# A minibinder against the deaminase domain of ComE operon protein 2

The target was the CMP/dCMP-type deaminase domain of ComE operon protein 2 from Bacillus subtilis. Its binding site comprised the N-terminal helix, a nearby β-strand and the surrounding loops. The binder, 82 residues long, paired a strand of its own with the target's and reached the rest of the site with three helices.

Target sequence: SWNQYFMAQSHLLALRSTCPRLSVGATIVRDKRMIAGGYNGSIAGGVHCADEGCLMIDDHCARTIHAEMNAILQCSKFGVPTDGAEIYVTHYPCIQCCKSIIQAGIKTVYYAEDYKTHPYAQELFEQA

Starting binder: GVRVRRVPRGYASDEEKRRLRRLLERVQRARGRRESRRVVNDYMIEALRLILKFLERMEDEENVRILKGAVRGLIEWYERNR

Co-folded model of the target and the binder:
């Protein structure tokens, strides 16, 4: 199915992640076309967790930007609208990515696995 | 609200996921060493083979066939450039 196809693409992107804790991939799709993709990694030119280890703050690695955010920011950088789009992410979004997904106007989130899934993130998606 | 739906990936068992994690840990420990490329290639080949195994269980559709071909090509590239 198309859902399986885009989820597989997200898993392929996740392979590029250098995060030792979890490799996450995300694709943003509109009208059955991938318009952006991302994986969790450091900012451009920054230090990777694989090179210098994770910088842990409150059980989160502060060095990396999440796959969902990188995909949304790719759209922003290249002037591609995200309103009405769908996102396929390998793992359930954290609270911060949930807020960003909502504010980007994304209407549907597909995910494959739970990872530290927070009830508040679920609540936010329902409220939106 | 935002619609949230689960699409099970199914590409790797718990045991296969643990193998990939161990390979990734080897990549981290090999960082900056002369043999780091081989360790990275081994990780990529193993992960790509798991993705290919998953894709082979999907229905035979044109887009799935194209992605399977791309994954096979990447595996071959990494094997030749070890």
């Amino acid at each position: 199915s198309w859902n399986q196809y885009f989820m597989a693409q997200s898993h392929l992107l996740a392979l590029r992640s250098t995060c030792p804790r979890l490799s996450v991939g995300a694709t943003i799709v509109r009208d059955k076309r991938m318009i952006a993709g991302g994986y969790n990694g450091s900012i451009a030119g920054g230090v990777h967790c694989a090179d210098e280890g994770c910088l842990m703050i409150d059980d989160h690695c502060a060095r990396t930007i999440h796959a969902e955010m990188n995909a949304i920011l790719q759209c922003s950088k290249f002037g591609v609208p995200t309103d009405g789009a769908e996102i396929y992410v390998t793992h359930y979004p954290c609270i911060q990515c949930c807020k960003s997904i909502i504010q980007a106007g994304i209407k549907t989130v597909y995910y494959a696995e739970d990872y530290k899934t927070h009830p508040y993130a679920q609540e936010l998606f329902e409220q939106a | 609200g935002v619609r949230v739906r689960r699409v099970p990936r199914g590409y790797a068992s718990d045991e296969e996921k643990r193998r990939l994690r161990r390979l990734l840990e080897r990549v981290q420990r090999a960082r900056g060493r002369r043999e780091s490329r081989r360790v990275v290639n081994d990780y990529m080949i193993e992960a790509l083979r798991l993705i290919l195994k998953f894709l082979e269980r999907m229905e035979d559709e044109e887009n799935v066939r194209i992605l399977k071909g791309a994954v096979r090509g990447l595996i071959e590239w990494y094997e030749r450039n070890r």

Each round made substitutions in the best design so far, called the reference. All structures and outcomes were computed, and none was confirmed by experiment.

## The binder's helices and the paired strands

Round 1, M44F, left predicted affinity about the same. Met44, in binder helix 2, had grazed the target's Leu15. The variant could not be placed reliably, so the ring's contacts were unknown.

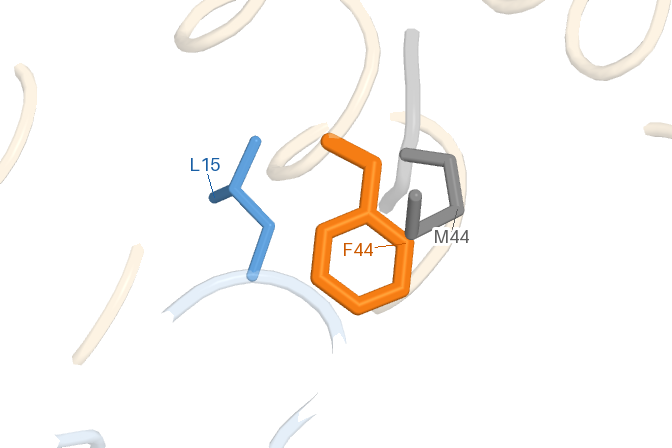
M44F beside target Leu15, with the old side chain gray, the new one orange and the target blue. Here and below, any dashes link polar atoms that lie close in one sampled model; the discussion ignores those that don't recur across predictions.

Round 2 combined V2W and R5I, with little effect on predicted affinity. In the binder's N-terminal loop, tryptophan kept valine's contact with target Phe125 and added Ile102, Ile106, Lys107 and Ala128, while salt bridges were lost elsewhere. On the binder strand, Ile5 retained arginine's hydrogen bonds to target Val109 and Tyr111, which used only backbone atoms.

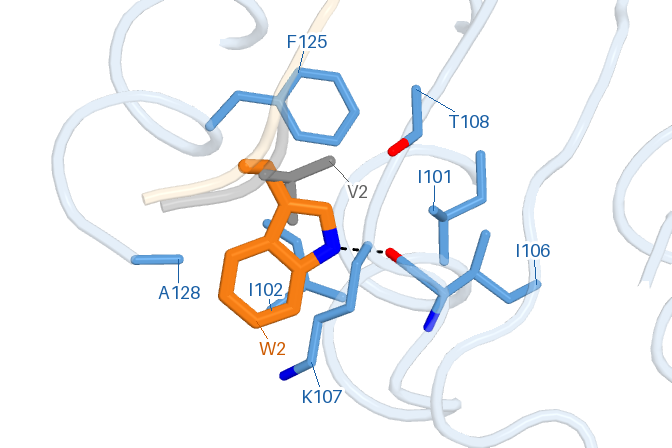
V2W among target Ile102, Ile106, Lys107, Phe125 and Ala128.

With Q28N and V71L in round 3, predicted affinity hardly moved. In the binder, Gln28 of helix 1 had hydrogen-bonded to the backbone of target Ala50, and Val71 of helix 3 had rested on target Leu12. The new arrangement was too uncertain to interpret.

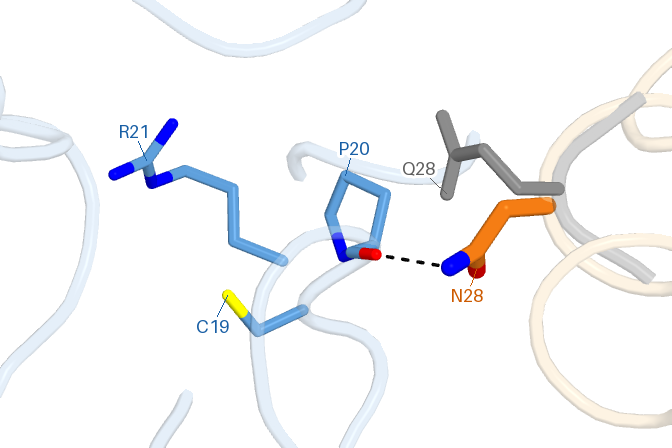
Q28N near target Cys19, Pro20 and Arg21, with the old binder superimposed on the new pose.

Round 4 introduced K17L, and predicted affinity increased greatly. Lys17, in binder helix 1, had formed a salt bridge with target Glu113, whereas leucine lay against the neighbouring Ala112. Contacts also shifted elsewhere, with binder Leu20 now meeting target His11. Exposed salt bridges often contribute little, so a nonpolar side chain that sheds water easily may have let the helix seat better. This design became the reference.

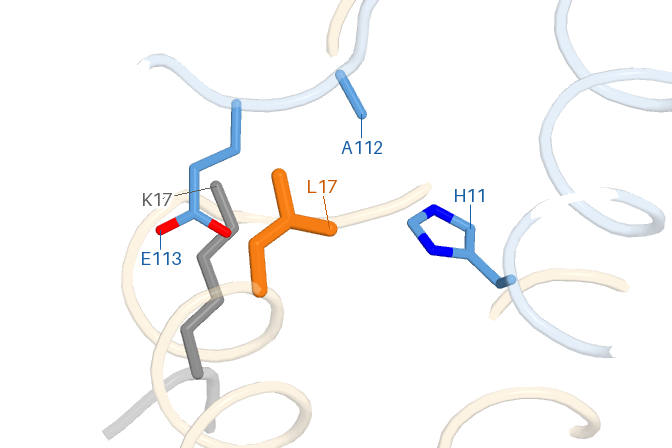
K17L with target His11, Ala112 and Glu113, the old binder overlaid on the new pose.

## Between the target's strand and N-terminal helix

V7M and L24M, in round 5, increased predicted affinity slightly, and both were kept. Just past the binder strand, methionine preserved valine's contacts with the target's Asn3, Gln4, Met7 and Tyr110 and added Ala112. In binder helix 1, Met24 stayed on target Leu15 and Ser23 but left Ala14. Binder Tyr11 also gained contacts with target Met7 and Ala8. Neither substitution could be credited alone.

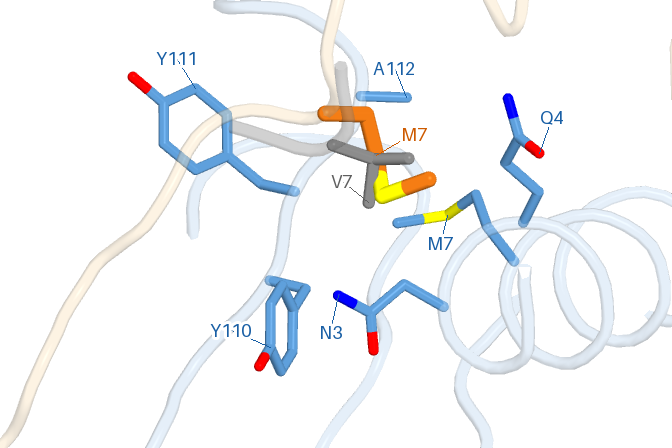
V7M amid the target's Asn3, Gln4, Met7, Tyr110 and Ala112.

In round 6, L17N decreased predicted affinity sharply. Leucine had covered target Ala112 and Glu113; asparagine still touched Glu113 and hydrogen-bonded to target His11 and the Ala112 backbone. Those bonds probably failed to repay the cost of withdrawing an amide from water, consistent with leucine also outperforming lysine here.

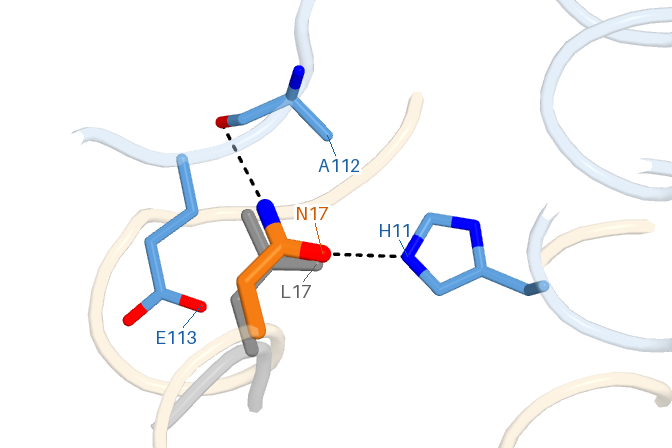
L17N beside target His11, Ala112 and Glu113.

Predicted affinity was essentially unchanged by V2I in round 7. Isoleucine reached beyond target Phe125 to Ile106, Lys107, Val109 and Ala128, but binder Gly1 lost its backbone hydrogen bond. As with tryptophan, wider coverage brought no net benefit.

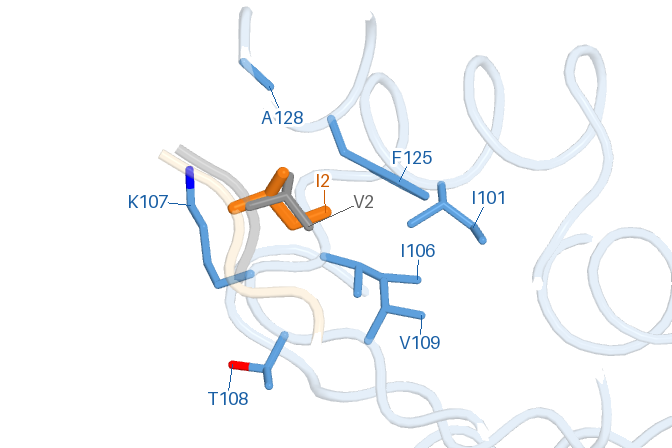
V2I with target Ile106, Lys107, Val109, Phe125 and Ala128.

Round 8, I51Y, brought a large decrease in predicted affinity. From binder helix 2, Ile51 had nestled against target His11, Leu12 and Leu15. Tyrosine gave up Leu15 and hydrogen-bonded to the backbone of target Ala8, while binder Tyr11 lost its own hold on that residue. The larger ring may have crowded a well-filled space.

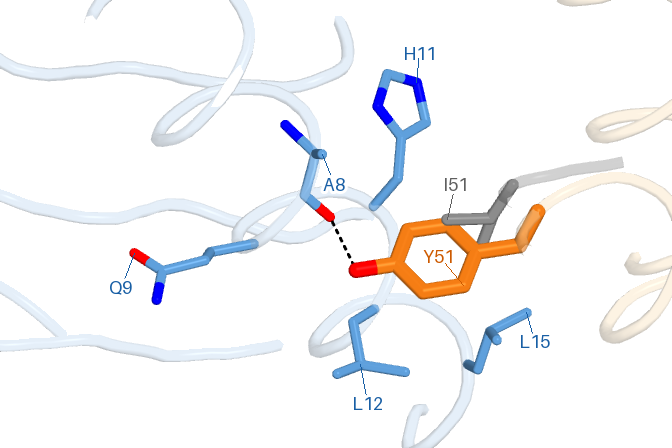
I51Y against target Ala8, His11, Leu12 and Leu15.

N63P, in round 9, made no appreciable difference to predicted affinity. In binder helix 3, proline leaned on target Tyr5 as asparagine had, suggesting that the amide was dispensable.

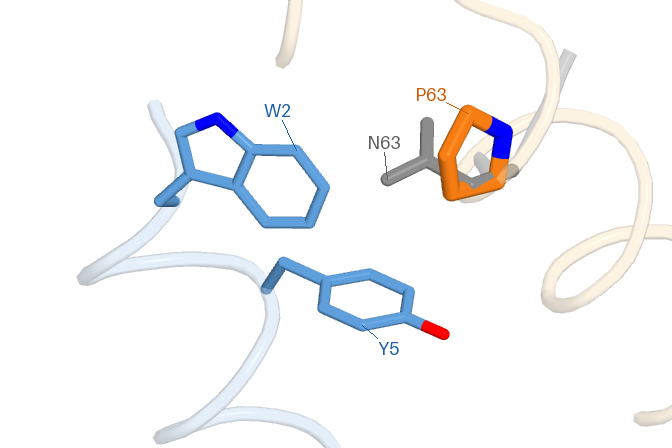
N63P near target Trp2 and Tyr5.

After M7L in round 10, predicted affinity held level. Leucine kept the backbone bond to target Tyr111 and most of methionine's packing, missing only target Ala112. Binder Tyr11 lost the contacts gained in round 5, so these were apparently not decisive.

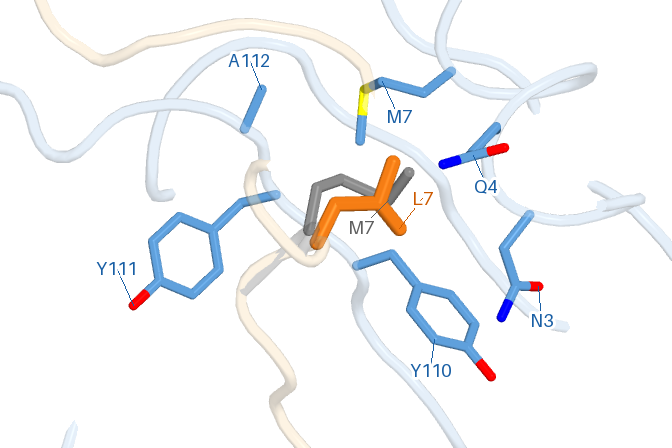
M7L among the target's Asn3, Gln4, Met7, Tyr110 and Tyr111.

## Along the face of the target helix

Round 11 tested L20F, and predicted affinity remained similar. From binder helix 1, leucine had touched target His11, and phenylalanine extended to Ala14 and Leu15 as well. There seemed to be room for a ring but little reward for it.

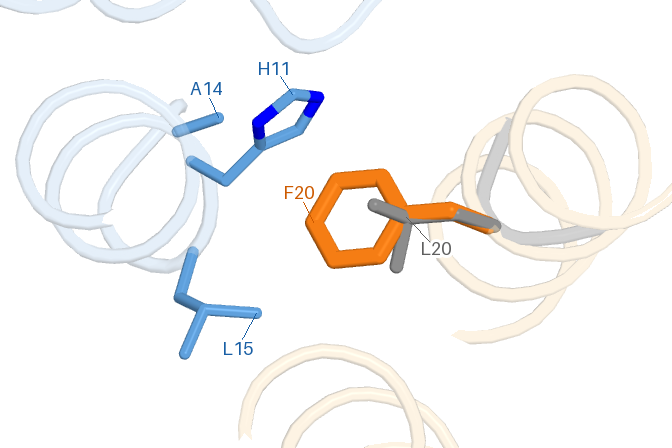
L20F alongside target His11, Ala14 and Leu15.

Predicted affinity decreased with M58L in round 12. Both side chains, in the loop after binder helix 2, lay against target Gln4 and Tyr5, so the contacts did not explain the loss.

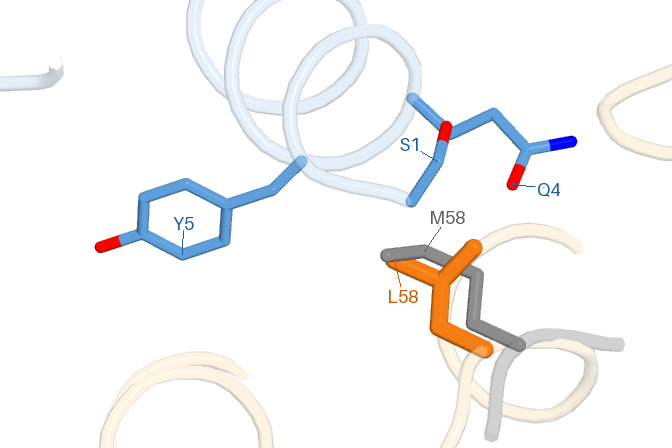
M58L near target Ser1, Gln4 and Tyr5.

Round 13 paired A47P with N63P and left predicted affinity much as it was. In binder helix 2, Pro47 pressed on target Leu15, which alanine had only brushed, while binder Pro63 stayed on target Tyr5. Binder Ile51 slipped off Leu15, perhaps offsetting the new contact.

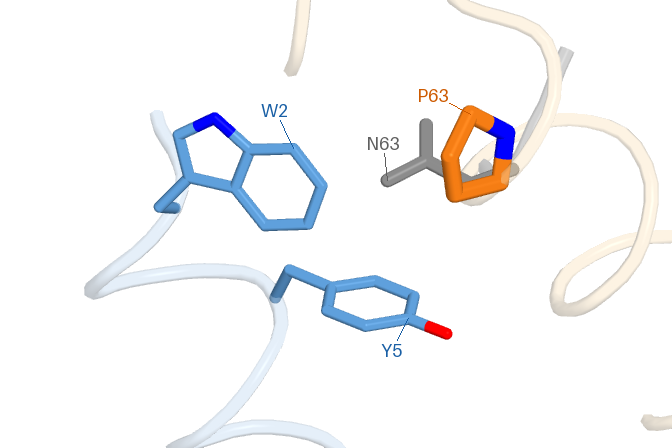
N63P, one of the paired substitutions, with target Trp2 and Tyr5.

G10S, in round 14, gave a slight increase in predicted affinity and joined the reference. Glycine, in the loop following the binder strand, had scarcely reached target Gln4. Serine formed a hydrogen bond to it and may also have steadied the loop, being less flexible than glycine.

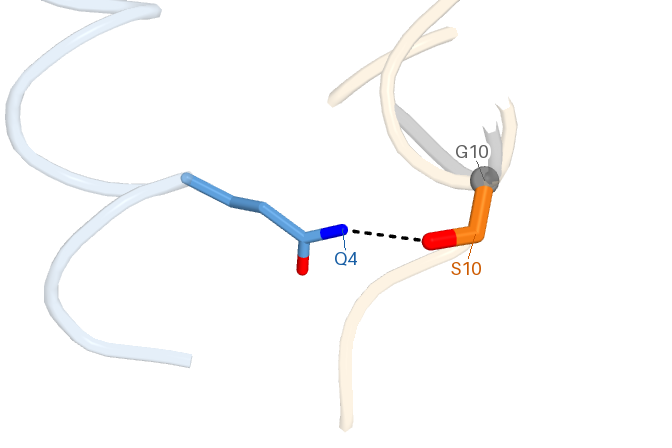
G10S beside target Gln4.

## The binder's N-terminus and second helix

Round 15, V2K, produced no clear change in predicted affinity. Lysine lost valine's contact with target Phe125 and found no lasting partner. Binder Arg3 shifted toward target Ile102 and Ile106, which may have compensated.

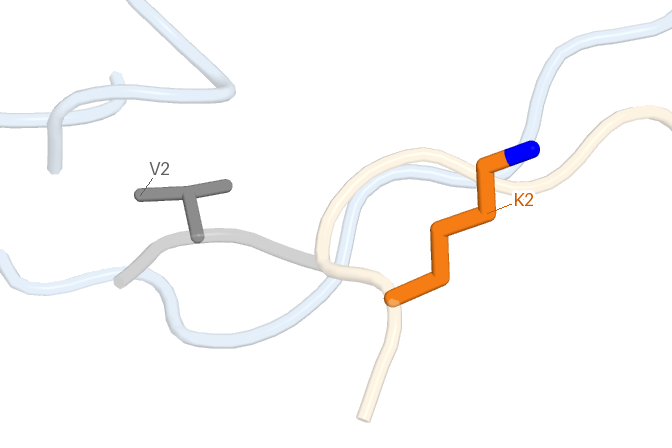
V2K with the old binder superimposed on the new pose and no target residue near enough to draw.

With A47M in round 16, predicted affinity decreased steeply. Alanine had sat at the edge of target Leu15, and the methionine variant had no dependable placement. A long side chain might have obstructed the helices where compact alanine and proline fitted, but no contacts were available to confirm this.

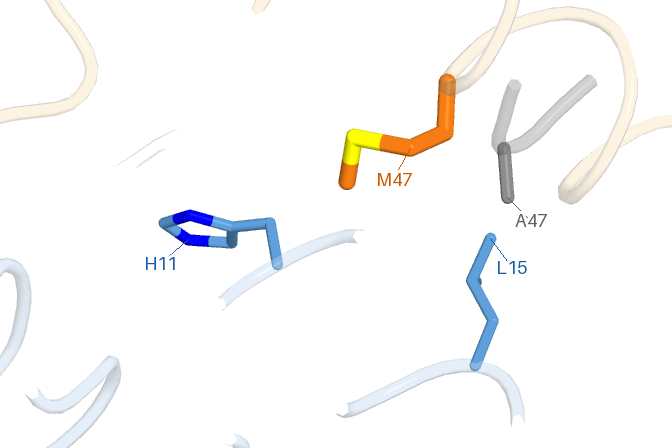
A47M near target His11 and Leu15.

Predicted affinity stayed level after G1M in round 17. Both residues joined the binder's N-terminus to target Ala128 through a backbone hydrogen bond, which required no particular side chain.

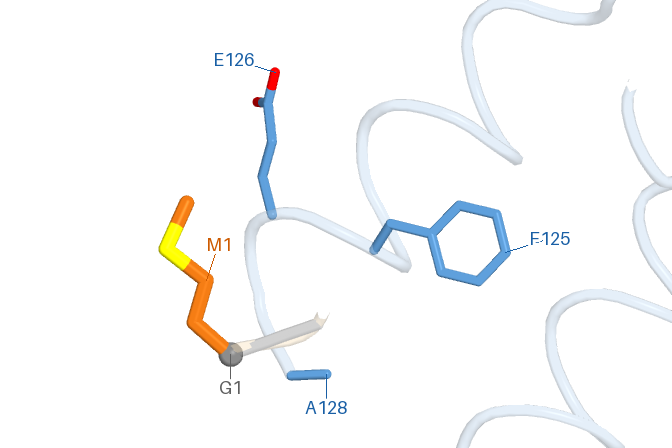
G1M with target Phe125, Glu126 and Ala128.

Round 18 brought G1V and M58N together, leaving predicted affinity about unchanged. Valine kept the backbone bond to target Ala128. Asparagine remained on target Gln4 and traded Tyr5 for a hydrogen bond to the target's Ser1 backbone, while binder Ser10 lost its bond to Gln4. Methionine therefore did not appear essential here, despite the leucine result.

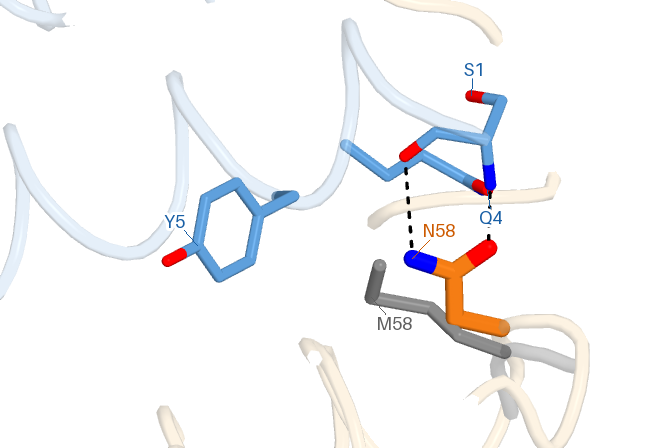
M58N beside target Ser1, Gln4 and Tyr5.

## The interface as a whole

The best design was the reference set in round 14. It carried V7M, G10S, K17L and L24M, and its predicted affinity was far above that of the start, with a confidently modelled interface.

Final binder: GVRVRRMPRSYASDEELRRLRRLMERVQRARGRRESRRVVNDYMIEALRLILKFLERMEDEENVRILKGAVRGLIEWYERNR

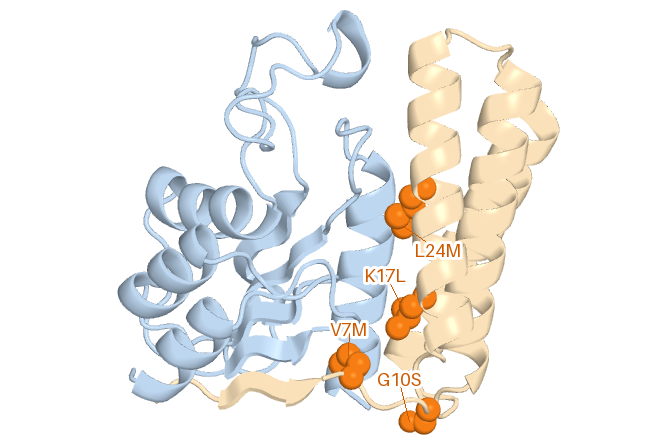
The final complex, with the target pale blue, the binder pale orange and the side chains that differ from the start as orange spheres.

The predictions favored a binder whose residues 3 to 7 paired by backbone hydrogen bonds with target Lys107, Val109 and Tyr111. The clearest side-chain preference was for nonpolar leucine at binder position 17, against target Ala112 and Glu113. Along the target helix, binder Ile51 sat within a hydrophobic surface that included Met24, Leu48 and Leu67. In the binder loop, Tyr11 both packed and hydrogen-bonded, position 7 accepted methionine or leucine, and a small hydrogen-bonding serine helped modestly at position 10.

The predictions disfavored lysine or asparagine at binder position 17, tyrosine at 51, methionine at 47 and leucine at 58. Extra bulk at positions 1, 2 and 20 earned nothing in predicted affinity, and new hydrogen bonds were a poor exchange for aliphatic side chains at 17 and 51.